A phenylalanine near the start of the target chain was touched by all three helices of the starting design. The target was a phospholipid methyltransferase from Pannonibacter, possibly a single domain of it, and the design was a 70-residue minibinder. All structures and binding effects described here were computed, and experiments would be required to confirm them.

Target sequence: MAAFRTLDAKPLKKKLKDEFRFFRNWLDSPLTLGAISPSGPELARRIASLVPVRPDGRYLELGPGTGVVTQAIFDRGITQPQLTALEYTSEFCRMLRDRFPRMTTIQGDAYALRETLETAMPVQNGMFAGIVSGLPLFTQPVEKRKALILDALDLCESGAPYIQFSYAMVPPVKPEPGVLNLDKTGWIFANLPPARVWVYRKP

Starting binder: MTEPERIFDEAVDAVDKLDEESVEFILFQFLKVKDSFEKGKITKEQYIIDGTQVALNVLAVVEYAEMLAQ

That phenylalanine, target Phe20, shared a helix with the hydrophobic Leu16 and Phe23 and the charged Lys17, Glu19 and Arg24. The binder also reached target loops carrying Tyr167 to Pro171 and Trp187 to Pro194. Each mutant was compared with the baseline, the best design up to that point, which was initially the starting binder.

Phe25Thr with Ile26Phe, in the binder's second helix, made predicted binding much weaker. Phe25 had rested against target Met169, Trp187 and Phe189, whereas threonine held no lasting contact. Ile26 had bridged target Leu16 and Met169, but phenylalanine only grazed Leu16, and the binder shifted. Stripping an aromatic ring from one hydrophobic patch and crowding the next could both have contributed.

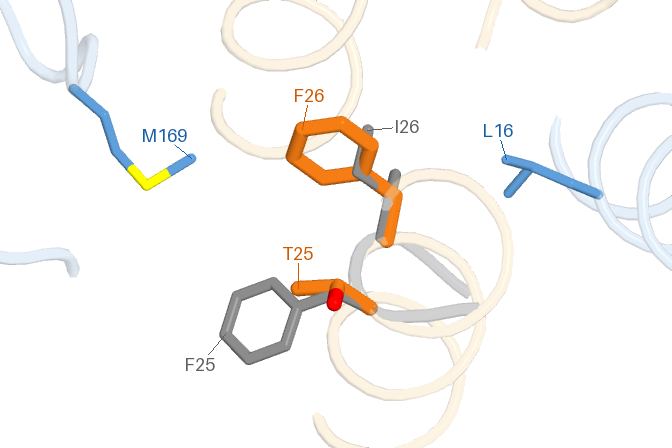
Phe25Thr and Ile26Phe near target Leu16 and Met169, with the old binder laid onto the new pose, old side chains gray, new ones orange and target residues blue. Each close-up shows one of several predicted models, with close polar atoms joined by dashes; the text counts only contacts that most of the models share.

Leu18Glu, in the loop after the first helix, and Tyr64Phe, in the third helix, were together expected to hurt greatly. The backbone of Leu18 had hydrogen-bonded to target Lys13, and Tyr64 had lain against target Val170 and Pro171. The mutant could not be placed reliably, so the effects of adding a charge and removing a hydroxyl remained unresolved.

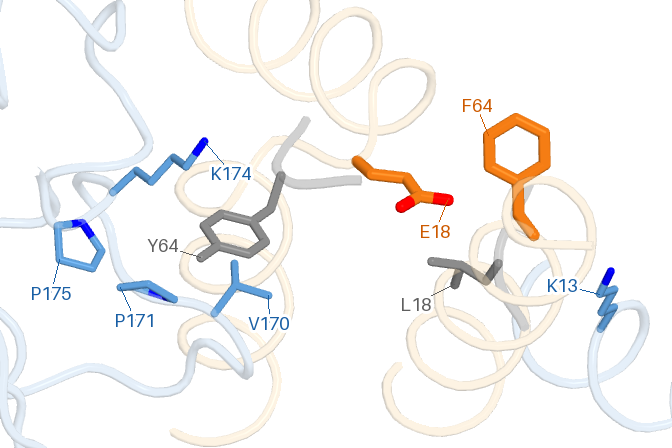
Leu18Glu and Tyr64Phe laid onto the earlier pose, with target Lys13, Val170, Pro171 and Lys174.

Phe8Tyr in the first helix and Glu45Ile in the third left predicted binding about the same. Tyrosine preserved the ring's contacts with target Phe20, Phe23 and Arg24, suggesting room for a hydroxyl. Glu45 had only brushed target Leu31, and isoleucine found no steady partner.

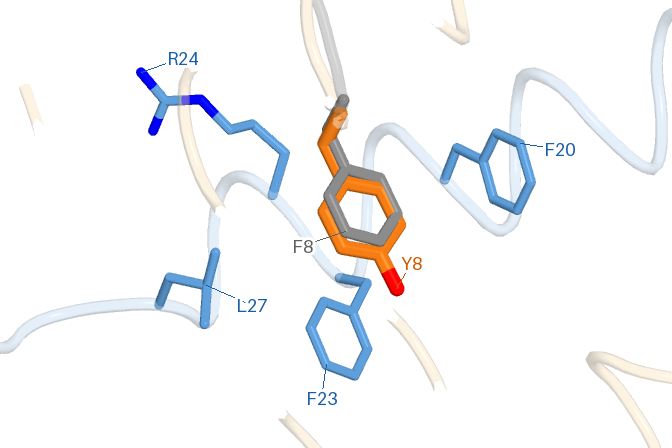
Phe8Tyr beside target Phe20, Phe23, Arg24 and Leu27.

Predicted binding was far weaker with Met1Trp and Tyr64Leu. At the binder's N-terminus, tryptophan reached target Leu33 and Pro136, where methionine had merely skimmed Arg24. However, binder Glu3 lost its hold on target Leu33, and Glu5 its salt bridge to Arg24. Leu64 kept target Val170 but lost Pro171. A disturbed N-terminus and the missing ring were both plausible causes.

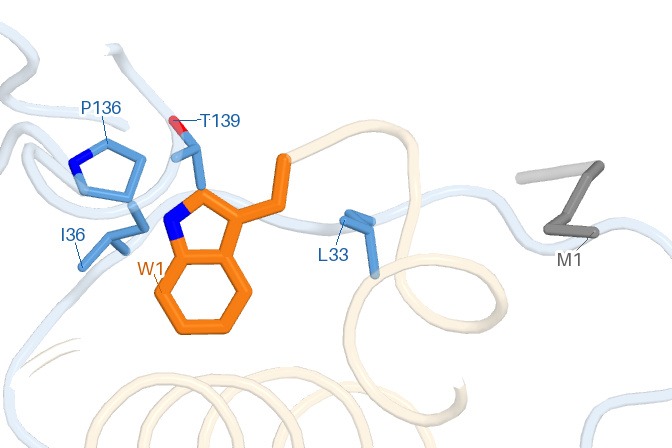
Met1Trp near target Leu33, Ile36, Pro136 and Thr139, with the old binder laid onto the new pose.

Glu5Arg and Phe8Thr, both in the first helix, had little net effect on predicted binding. Arginine exchanged the salt bridge with target Arg24 for a nearby like charge, but hydrogen-bonded to the backbone of target Leu27. Threonine retained target Phe20 and Arg24 while losing Phe23. The new hydrogen bond may have offset some of these losses.

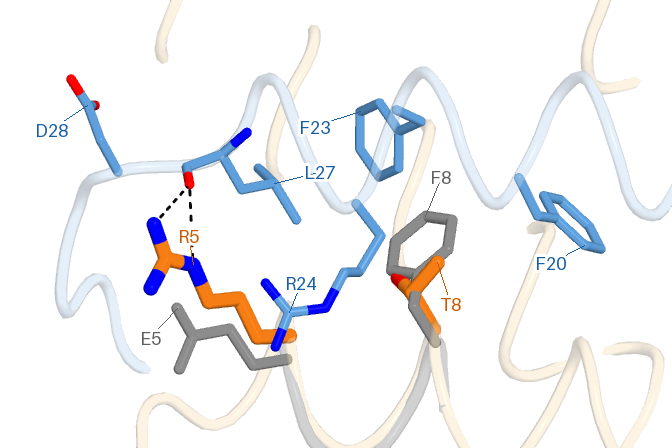
Glu5Arg and Phe8Thr with target Phe20, Phe23, Arg24, Leu27 and Asp28.

The combination of Glu5Gln and Ala55Val was expected to hurt. Neutral glutamine hydrogen-bonded to target Arg24 but lost the salt bridge and the contact with Leu27, while binder Glu3 let go of target Leu33. In the third helix, valine touched target Phe20 as alanine had. Lost charge alone seemed an inadequate explanation, since arginine had been tolerated at position 5; extra bulk against Phe20 was another possibility.

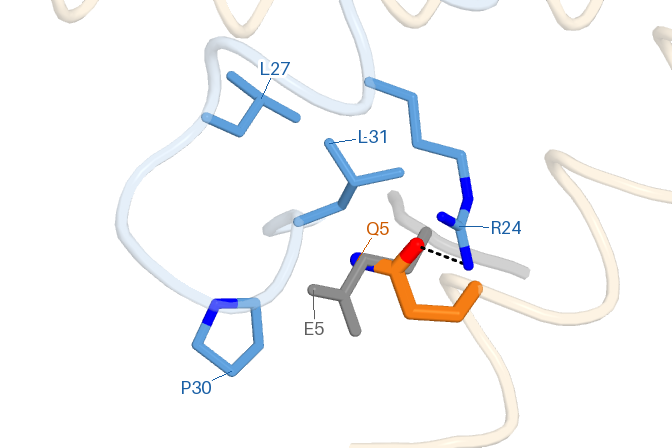
Glu5Gln near target Arg24, Leu27, Pro30 and Leu31.

With Phe8His and Val58Ala, predicted binding was essentially unchanged. The smaller, more polar histidine ring stayed against target Phe23 and Arg24 but no longer met Phe20. Alanine in the third helix still reached target Phe20, so this residue apparently tolerated some trimming of the side chains around it.

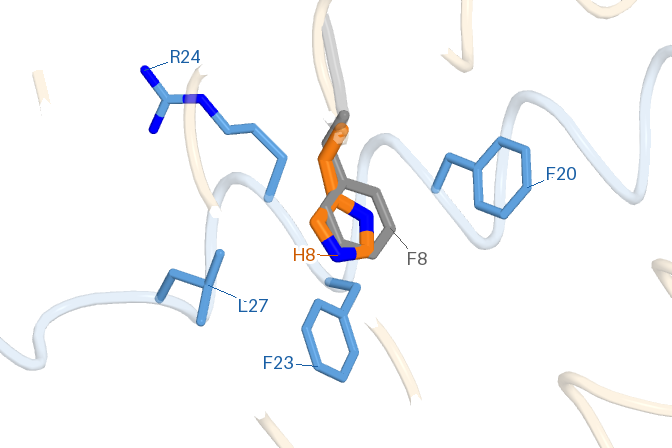
Phe8His beside target Phe20, Phe23, Arg24 and Leu27.

Ile26Arg and Phe30Glu weakened predicted binding severely. In the baseline, these second-helix residues covered target Leu16 and Met169, and Glu19, Phe20 and Phe23, respectively. No trustworthy arrangement emerged for the mutant, so its contacts were unknown. Burying charges on this largely hydrophobic surface was probably costly, and Glu30 might also have repelled target Glu19.

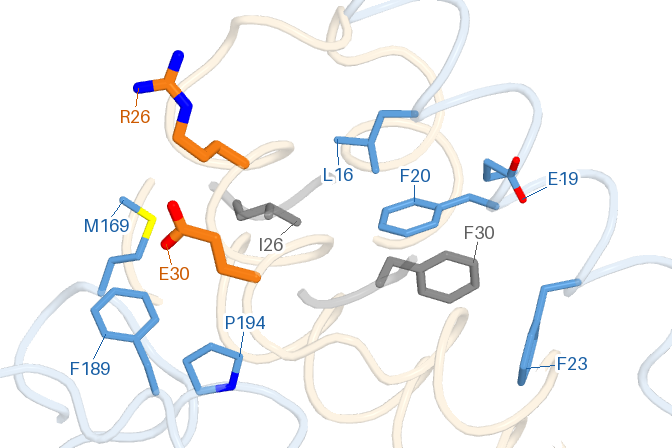
Ile26Arg and Phe30Glu laid onto the earlier pose, with target Leu16, Glu19, Phe20, Phe23 and Met169.

Phe28Ile with Leu56Phe gave weaker predicted binding. From the second helix, Phe28 had reached target Phe189 and Pro194, neither of which the shorter isoleucine held, and binder Phe25 also lost target Phe189. In the third helix, Phe56 met target Phe138 just as leucine had. The larger ring thus seemed to add little to compensate for the loosened loop.

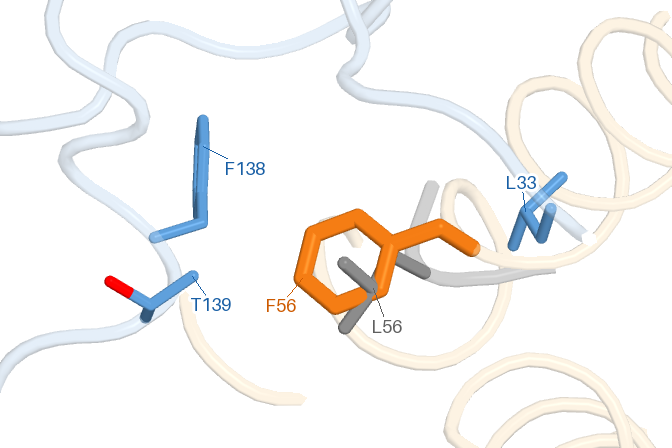
Leu56Phe with target Leu33, Phe138 and Thr139.

Glu3Leu and Leu56Arg were expected to hurt considerably. In the first helix, Glu3 had touched target Leu33 and hydrogen-bonded to its backbone, and leucine did neither. Arg56 abandoned target Phe138 and made only glancing contact with Pro136 and Thr139. A charged side chain may have been a poor substitute for leucine on this nonpolar patch.

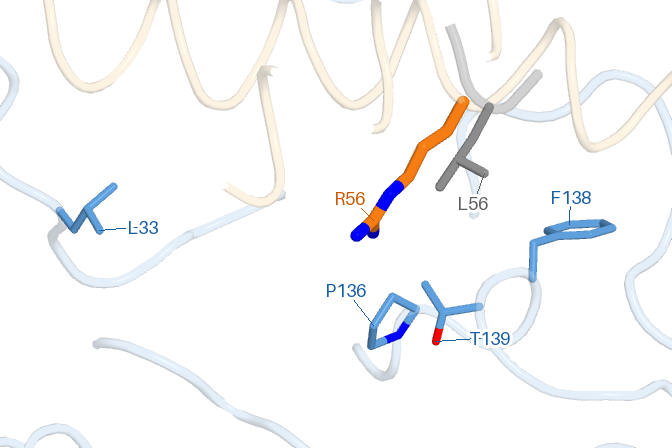
Leu56Arg near target Leu33, Pro136, Phe138 and Thr139.

Phe8His paired with Asp50Tyr made predicted binding stronger. Histidine contacted target Phe23, Arg24 and Leu27, again without Phe20. In the third helix, Tyr50 gave up the aspartate's hydrogen bond to target Tyr167 and lay against Leu192 and Pro193, a surface well suited to a ring. Binder Lys32 gained a hydrogen bond to the backbone of target Phe189, although Ile26 lost target Met169 and Phe28 lost Pro194. The earlier neutral histidine mutant pointed toward Tyr50 as the cause, without isolating it. Both replacements entered the baseline.

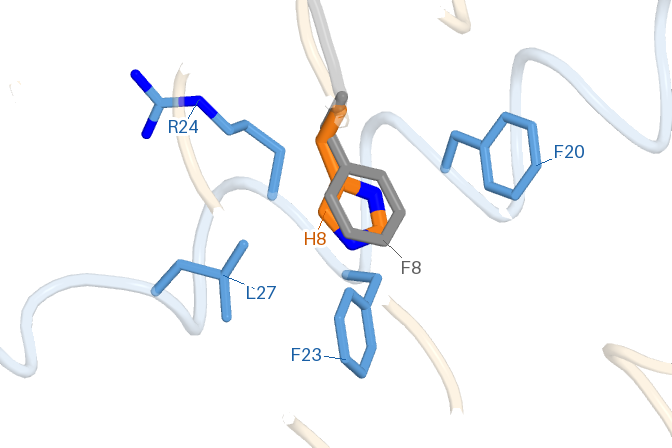
Phe8His with target Phe20, Phe23, Arg24 and Leu27.

His8Tyr and Met67Glu were together expected to help relative to this new baseline. Tyrosine regained target Phe20 while keeping Phe23, Arg24 and Leu27. Near the end of the third helix, Met67 had rested on target Val142, whereas glutamate only lightly approached Val142 and Lys174. Fuller aromatic coverage or a favorable charge near the lysine might have been responsible, though position 8 had so far been permissive. Both replacements were carried forward.

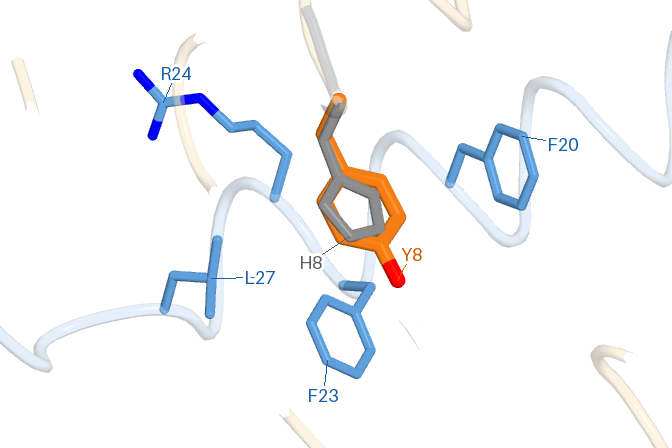
His8Tyr against target Phe20, Phe23, Arg24 and Leu27.

Predicted binding became weaker with Phe28Val and Ala60Phe. Valine lost target Phe189, as isoleucine had. In the third helix, Phe60 added target Ala168 to the alanine's contact with Phe138, but binder Gln29 and Lys32 lost their hydrogen bonds to the target backbone. Either the short branched residue or the added bulk could have unsettled the fit against these loops.

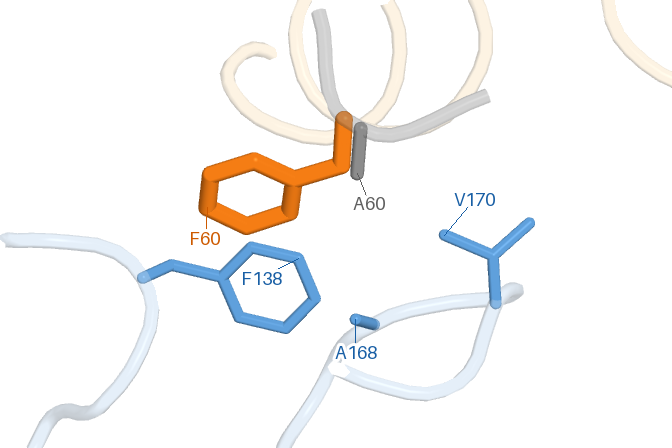
Ala60Phe near target Phe138, Ala168 and Val170.

Phe28Met with Tyr50Trp was predicted to bind about as well as the baseline. Methionine traded target Phe189 for Pro194, its length perhaps preserving a reach that isoleucine and valine lacked. Tryptophan kept target Leu192 and Pro193 and added Ser39, while binder Lys32 lost its hydrogen bond. Either large ring appeared acceptable at position 50.

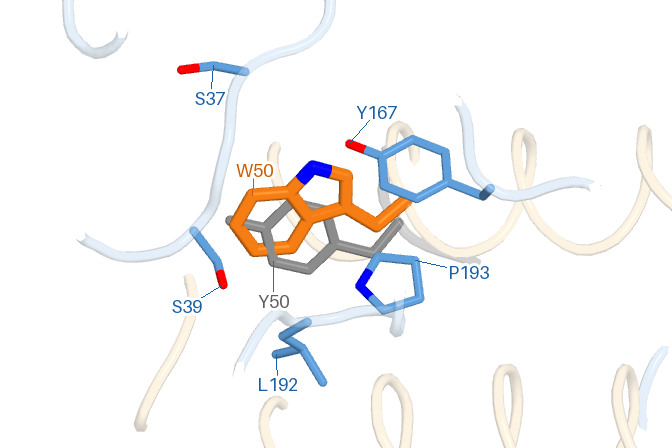
Tyr50Trp with target Ser39, Tyr167, Leu192 and Pro193.

Lys32Leu in the second helix and Val61Ile in the third were expected neither to help nor to hurt. Leucine retained target Pro194 but lost Leu192 and the hydrogen bond to the Phe189 backbone. Isoleucine sat more loosely against target Met169 and Val170 than valine had. These particular contacts therefore seemed dispensable.

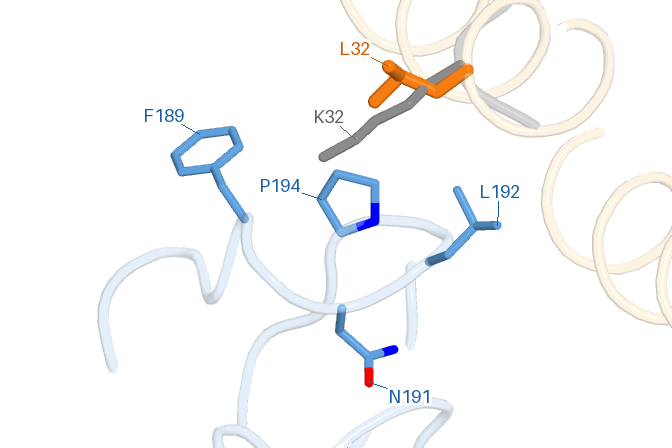
Lys32Leu beside target Phe189, Asn191, Leu192 and Pro194.

Little changed in predicted binding with Glu3Asp and Val61Ser. The shorter aspartate lost target Leu33, but the backbones of binder Thr2 and Met1 formed hydrogen bonds with target Leu33 and Thr139, respectively, possibly compensating. Serine lost target Met169 and only skirted Val170, again suggesting that position 61 was tolerant.

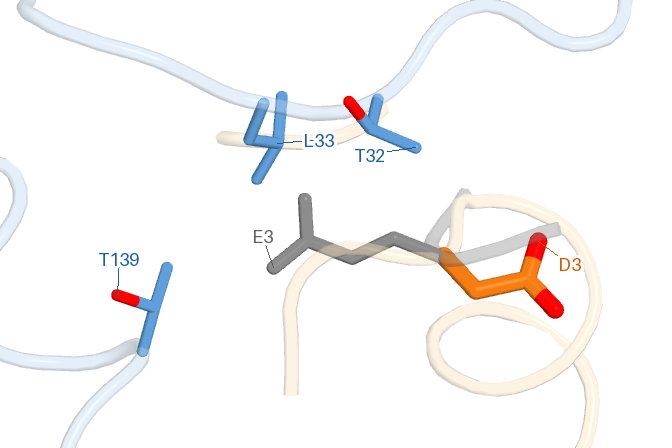
Glu3Asp near target Thr32, Leu33 and Thr139.

Asp16Trp and Asn57Tyr produced much weaker predicted binding. At the end of the first helix, tryptophan lay along target Lys10, Lys13 and Lys17 but forfeited the salt bridge to Lys17. In the third helix, Tyr57 kept a hydrogen bond to the backbone of target Tyr167 and lost that to Ala168, while binder Gln29 lost its own bond to Tyr167. Large rings apparently substituted poorly for these compact polar groups, although their separate costs were unknown.

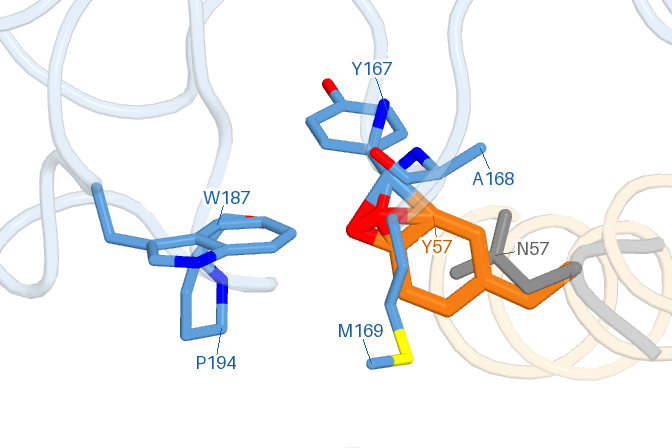
Asn57Tyr with target Tyr167, Ala168, Met169, Trp187 and Pro194.

The best design overall was the baseline established by His8Tyr and Met67Glu, which differed from the start by Phe8Tyr, Asp50Tyr and Met67Glu. Its interface was modelled with confidence, and its predicted binding was far stronger than that of the starting binder.

Final binder: MTEPERIYDEAVDAVDKLDEESVEFILFQFLKVKDSFEKGKITKEQYIIYGTQVALNVLAVVEYAEELAQ

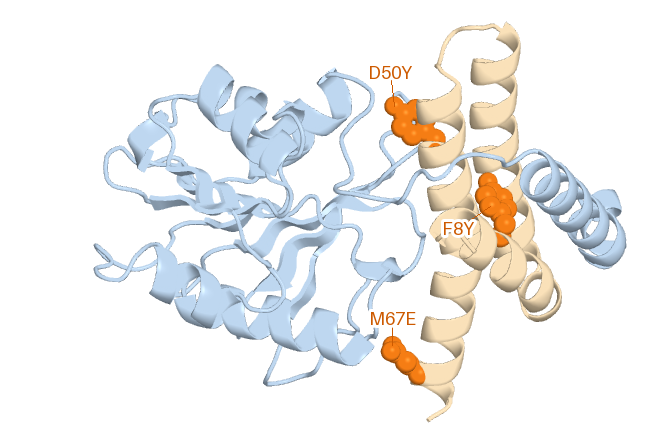
The final complex, with the target pale blue, the binder pale orange and the side chains that differ from the start as orange spheres.

Because replacements came in pairs, preferences at single positions remained inferences. The predictions favored a hydrophobic second helix, with binder Phe25 on target Met169, Trp187 and Phe189, Ile26 on Leu16, Phe30 on Phe20 and Phe23, and a long nonpolar residue at position 28. They also favored a large aromatic at binder position 50 against target Leu192 and Pro193, leucine at 56 against Phe138, and tyrosine at 64 against Val170 and Pro171. Around these, the preferred design used the amides of binder Gln29 and Asn57 to bond to the target backbone at and near Tyr167, and the acid of Asp16 to pair with target Lys17. Tyr8 and Glu67 were favored together, although position 8, like 32 and 61, accepted varied side chains.

The predictions disfavored mutants that put charge on the hydrophobic contacts at binder positions 26, 30 and 56, shortened 25 or 28 to a branched residue, or introduced bulky rings at 16, 26, 57 or 60. In these models, the target was best served by nonpolar side chains sized to its hydrophobic patches, with compact polar groups at its exposed backbone and charged edges.